Designing a minibinder against a DUF5376 family protein

The target is a DUF5376 family protein from Pseudomonadota. Its site spans helices, strands and loops, mixing aromatic and charged side chains.

Target sequence: MEIKFTTRFVEVWHKRIHDIEFEYNTEPINALYCYLRELSYNLEFAKEILSQLDSNKLFDIDFSSSYWGVDITDDKFKIYSLMDENDTENQTTLTKHEFRTVIFEWIAFLKNPPNEGYEKLVSMN

Starting binder, 67 residues: MNPIDKFMDFFRKELKQINSPEEKAKYILDSIDRLEKAFEESKDKKERRQIILAITVLSLLYYELVN

The predicted pose of the binder on its target:
């Protein structure tokens, strides 16, 4: 799966923000989109997640955002709605490698200003 | 138009009618509260997913307002 990190102008706030585009926009909700967008407002938490992923220790923090949980089972990272945990159509499951890749690249993308034309394609394979 | 952009456009239009940042914040939090109550009463899966998405969008707009 490919993800495009990009920017978008928000007219209400008269400012440009970091944003994410997926090739498939027919799904009603994308858990990964919402999760990454919430992380953009808590970059220190995102960096701590990456640090935990790169350690050989047991994960000792909860990776969940305000509205989106992360369930870790073996090599699977399931992002799900904390409001409706059993709705599988409102979930995204990634391997550890895929989850680390997207978190690493999102952190790197967030470190630069959200200027017009600022984009990056990220492959999760 | 993806569902996220649809909710963003709707709430942007509502927020433009509100002048003060404090009243914008109150509108967002009140809207989240109303949607959480609607979610508790909803039996339709598609409606529930739309409510969850709307709440997430509102929380993102709140973060943008206060940061």
């Amino acid at each position: 799966m490919e993800i495009k990190f990009t920017t978008r102008f928000v007219e209400v706030w008269h400012k440009r923000i970091h944003d994410i585009e997926f090739e498939y926009n027919t799904e009603p909700i994308n858990a990964l989109y919402c999760y990454l967008r919430e992380l953009s407002y808590n970059l220190e938490f995102a960096k701590e997640i990456l640090s935990q992923l790169d350690s050989n220790k047991l994960f000792d923090i909860d990776f969940s955002s305000s509205y989106w949980g992360v369930d870790i089972t073996d090599d699977k990272f399931k992002i799900y709605s904390l409001m409706d945990e059993n709705d599988t159509e409102n979930q995204t499951t990634l391997t550890k490698h895929e989850f680390r890749t997207v978190i690493f690249e999102w952190i790197a993308f967030l470190k630069n200003p959200p200027n017009e034309g600022y984009e990056k394609l990220v492959s999760m394979n | 138009m993806n569902p996220i952009d649809k909710f963003m456009d709707f709430f942007r239009k509502e927020l433009k009618q509100i002048n003060s940042p404090e009243e914008k914040a109150k509108y967002i939090l009140d809207s989240i509260d109303r949607l959480e109550k609607a979610f508790e009463e909803s039996k339709d899966k598609k409606e529930r997913r739309q409510i969850i998405l709307a709440i997430t969008v509102l929380s993102l707009l709140y973060y943008e307002l206060v940061n």

All structures and outcomes here are computed, and none was measured. Each variant is compared with the template, the best design so far.

Binder L60 lies against target R37, E38 and Y41. Any binding penalty from L60K?

Prediction: Yes, a large one. The model cannot place this variant reliably, perhaps because lysine brings positive charge beside target R37.

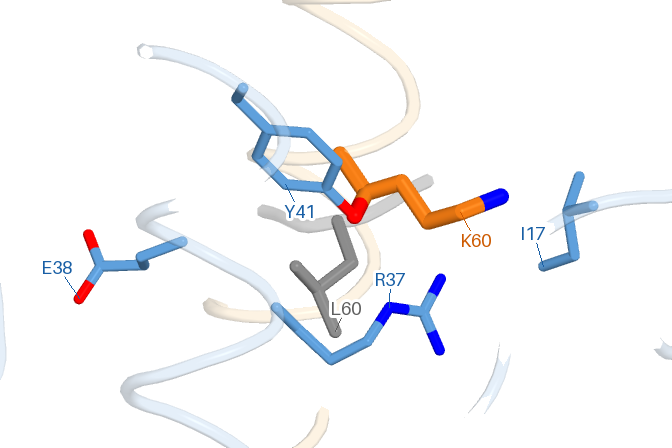
L60K near target R37, E38 and Y41, with the old side chain gray, the new one orange and target residues blue. Only one of the repeated predictions is pictured each time, with dashes for its possible hydrogen bonds; a bond that most other predictions lack is treated as absent in the text.

Binder R49 forms salt bridges with target D87 and E89. Which direction does binding move with R49K?

Prediction: Nowhere; it stays about flat. Lysine bridges only to E89, suggesting that one charge pair suffices. The template keeps arginine.

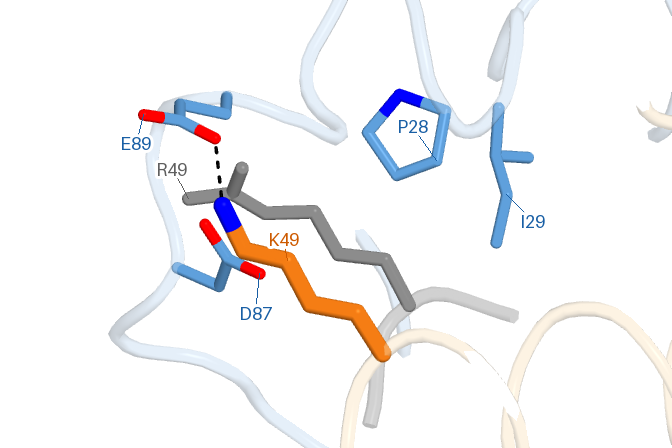
R49K near target D87 and E89.

Binder E64 hydrogen-bonds to target W13, K15 and Y41 and pairs with R37. Does E64R reduce binding?

Prediction: No, binding holds, and the template stands. Arginine still touches W13 and Y41 but nears the like-charged K15. A new bridge between binder K16 and target E11 may compensate.

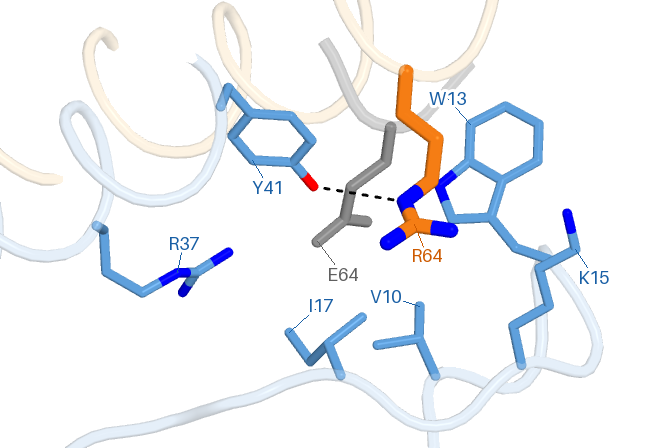
E64R near target W13, K15, R37 and Y41.

Binder I55 touches target Y67 and M83, and E64 sits among W13, K15, R37 and Y41. Is I55V/E64D a stronger or weaker binder than the template?

Prediction: Much stronger, and it becomes the template. V55 keeps both partners, D64 keeps all but R37, and binder K16 reaches target E11 and V12. Shorter side chains may seat the helix better, but neither mutation can be credited alone.

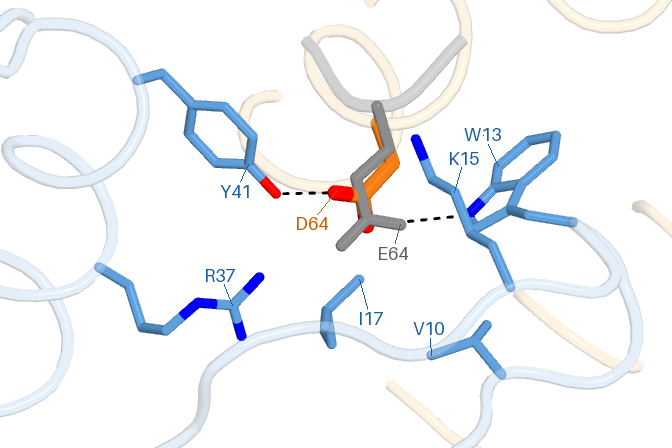
E64D near target W13, K15, R37 and Y41.

Binder L60 still rests against target R37, E38 and Y41. Does binding survive L60D intact?

Prediction: No, it weakens greatly. Aspartate bridges to R37 but loses E38. With either charge faring badly, this position probably needs a nonpolar side chain.

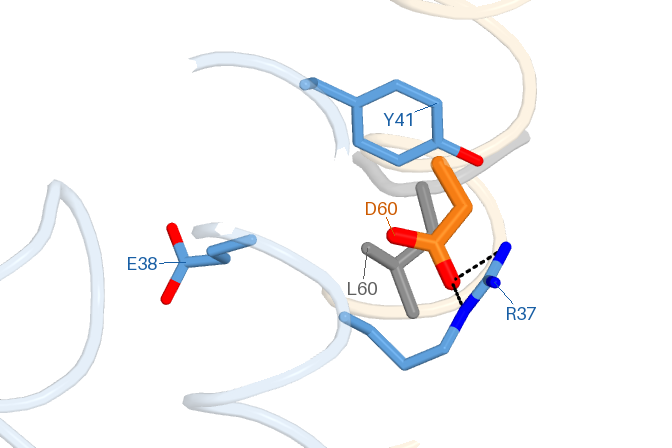
L60D near target R37, E38 and Y41.

Binder L53 contacts target N30 and W68. Does L53A damage the interface?

Prediction: Yes, binding likely suffers badly. Alanine touches only target I29, and binder I4 loses target N30 and Y33. Leucine's size seems suited to this space.

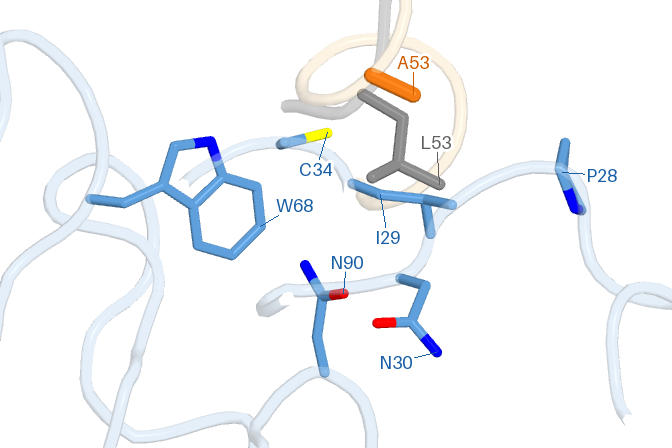
L53A near target I29, N30 and W68.

Binder N2, in a loop, touches target N25. Any binding penalty from N2F?

Prediction: Yes, a penalty. Phenylalanine finds no lasting partner, and binder I4 again loses its contacts, so the start of the chain may shift.

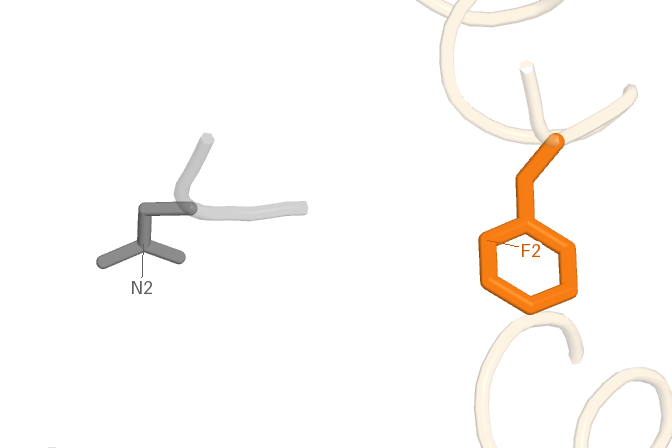
N2F, with the old binder laid onto the new pose and no target residue close enough to draw.

Binder I52 nestles against target W68, S81 and M83, and L65 against target W13. Which direction does binding move with I52K/L65F?

Prediction: Sharply downward. F65 keeps W13, while K52 gives up W68 and S81 and bridges to target D84 and D87. Lost nonpolar packing may be the cost, though the mutations are not separated.

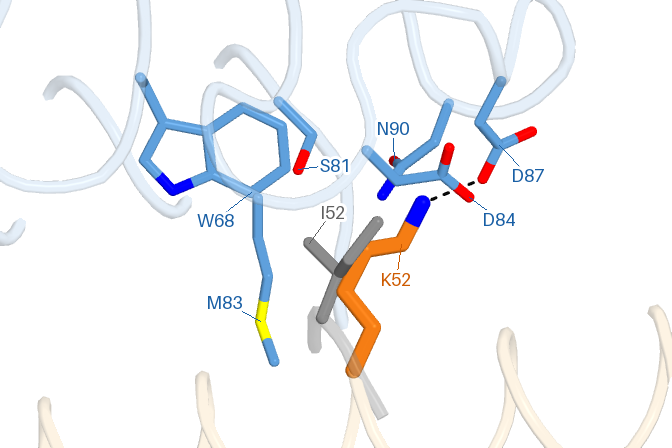
I52K near target W68, S81, M83, D84 and D87.

Binder N2 touches target N25, and K45 grazes target D87. Does N2D/K45H reduce binding?

Prediction: Yes, greatly. D2 has no steady partner, H45 only brushes target D87 and E89, and binder I4 loses its contacts. These small local changes do not explain so large a drop.

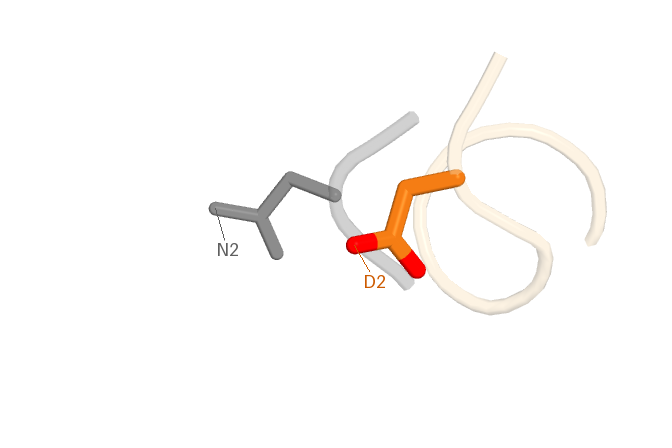
N2D, with the old binder laid onto the new pose and no target residue close enough to draw.

Binder I52 sits against target W68, S81 and M83. Is I52V a stronger or weaker binder than the template?

Prediction: Stronger, and it is carried forward. Valine lets go of S81 but keeps W68 and M83, so a smaller nonpolar group may fit more comfortably.

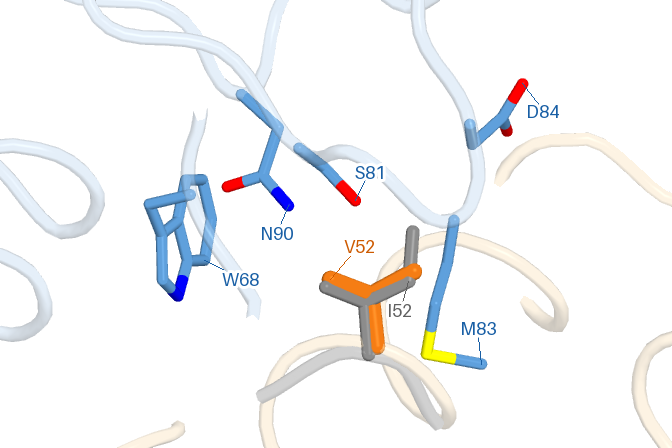
I52V near target W68, S81 and M83.

Binder S59 touches target Y67. Does binding survive S59F intact?

Prediction: No, it weakens. The ring adds contacts with target E38 and S66, but binder I4 and R12 lose contacts. Its bulk may push the binder out of position.

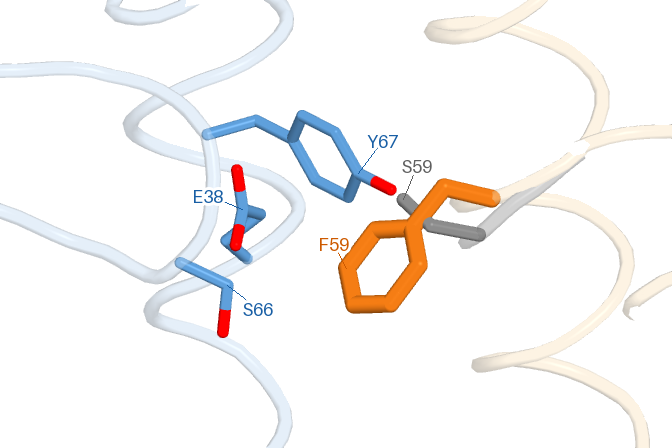
S59F near target E38, S66 and Y67.

Binder R49 pairs with target D87 and touches E89 and N90, while L60 meets target R37, E38 and Y41. Does R49F/L60V damage the interface?

Prediction: Yes, binding likely suffers badly. F49 keeps E89 and N90 without the salt bridge, and V60 reaches only R37. Either loss could be responsible.

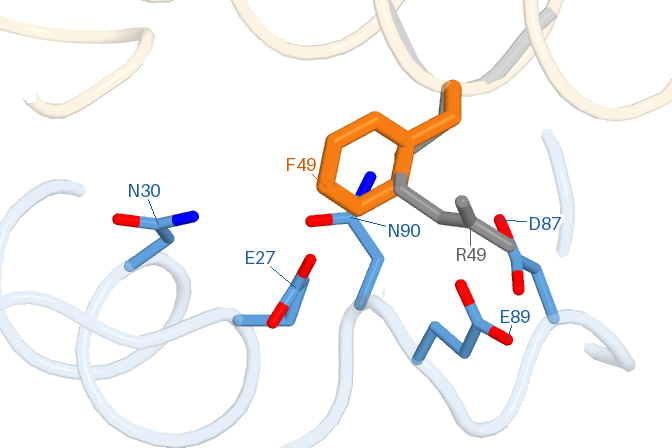
R49F near target D87, E89 and N90.

Binder R49 bridges to target D87, and the terminal N67 skims target K15 and Y41. Any binding penalty from R49A/N67L?

Prediction: Yes, a penalty. L67 settles against Y41, but A49 has only a backbone hydrogen bond to target N90. The missing charge is a plausible cause, not isolated here.

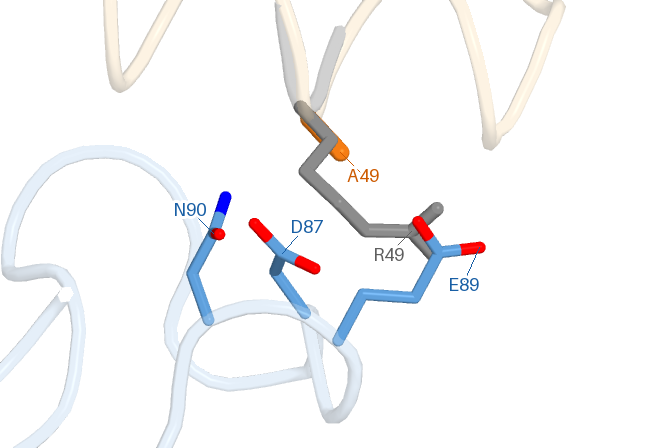
R49A near target D87, E89 and N90.

Binder R49 lies among target D87, E89 and N90. Which direction does binding move with R49H?

Prediction: Downward. Histidine touches all three and hydrogen-bonds to D87 and N90, but is mostly neutral and forms no salt bridge. Since lysine holds up, positive charge appears to matter here.

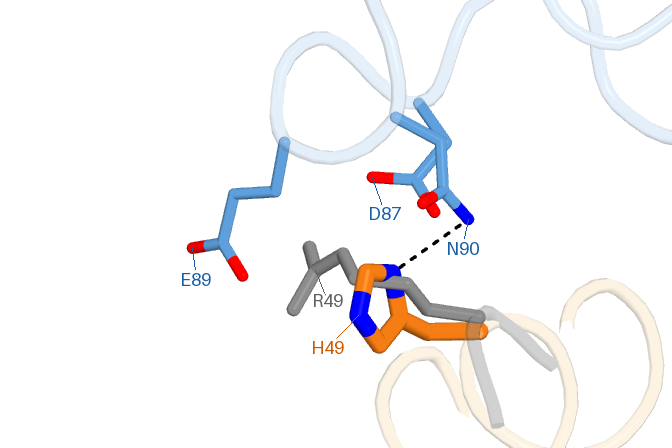
R49H near target D87, E89 and N90.

Binder V52 contacts target W68 and M83. Does V52Q reduce binding?

Prediction: Yes, greatly. Glutamine hydrogen-bonds to target S81 and N90 but, like lysine, leaves W68. Polar bonds seem a poor substitute for covering that ring.

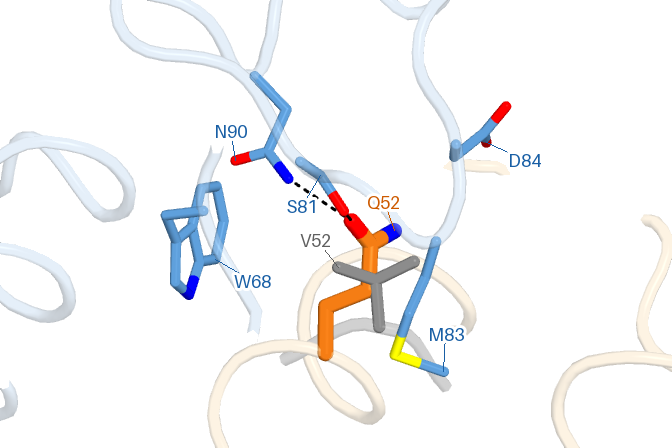
V52Q near target W68, S81, M83 and N90.

Binder M8 grazes target Y33 and R37, and L53 touches target N30 and W68. Is M8A/L53W a stronger or weaker binder than the template?

Prediction: Much weaker. A8 makes no steady contact, and W53 trades leucine's partners for target E27 and N90. Tryptophan may be too large, though M8A could contribute.

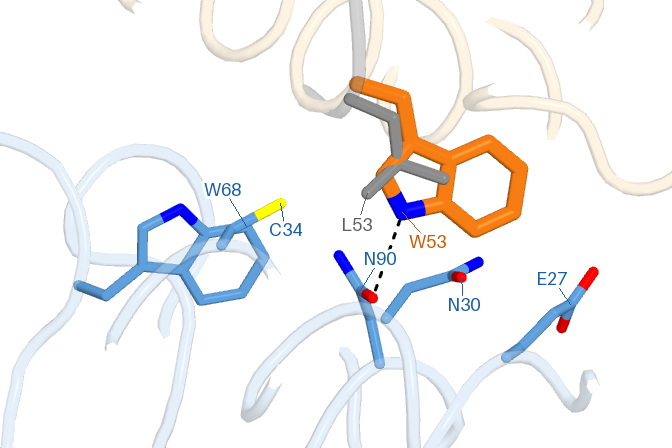
L53W near target E27, N30, W68 and N90.

Binder L15 leans on target W13. Does binding survive L15F intact?

Prediction: No, it weakens greatly. Phenylalanine keeps W13 and adds target V12, but binder I4 and R12 lose contacts, suggesting that the ring displaces the first helix.

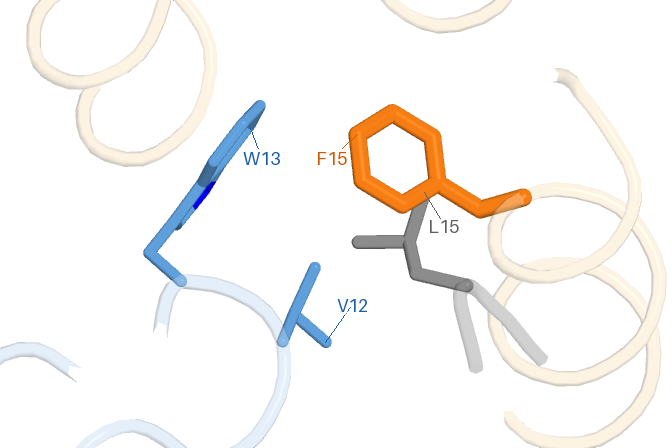
L15F near target V12 and W13.

Binder T56 touches target C34 and hydrogen-bonds to W68. Does T56S damage the interface?

Prediction: No, it likely benefits binding and becomes the template. Serine keeps both interactions and also lies against W68. Dropping a methyl group may allow a closer fit while preserving the hydroxyl.

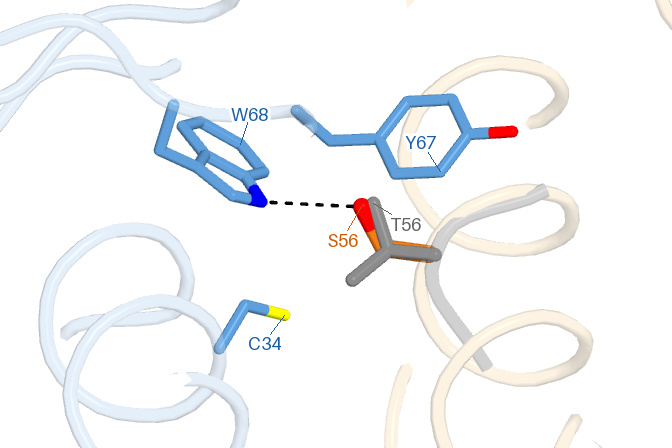
T56S near target C34 and W68.

The best design carries I52V/I55V/T56S/E64D and is predicted to bind far better than the start, with a confidently modelled interface.

Final sequence: MNPIDKFMDFFRKELKQINSPEEKAKYILDSIDRLEKAFEESKDKKERRQIVLAVSVLSLLYYDLVN

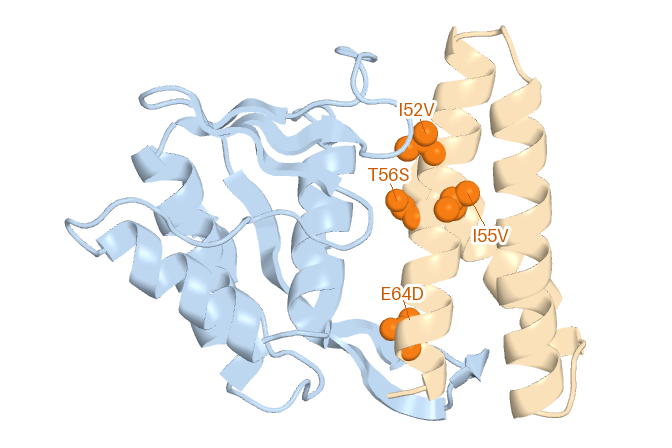
The final complex, with the target pale blue, the binder pale orange and side chains that differ from the start as orange spheres.

The predictions favor an interface carried by the binder's third helix, with compact side chains facing target W68, Y67 and M83: valine at 52, serine at 56 and serine retained at 59. Valine at 55 and aspartate at 64, the latter beside target W13, K15, R37 and Y41, are favored as a pair. Leucine suits binder positions 53, by target N30 and W68, and 60, by R37 and E38. Position 49 prefers a positive charge facing target D87 and E89. On the first helix, the predictions favor leucine at 15 against target W13, and many poorer variants lose the contact of binder I4 with target N30 and Y33.

The predictions argue against charge at binder position 60, polar groups at 52, alanine at 53 and phenylalanine at 2, 15 or 59, even where these add a contact or a salt bridge.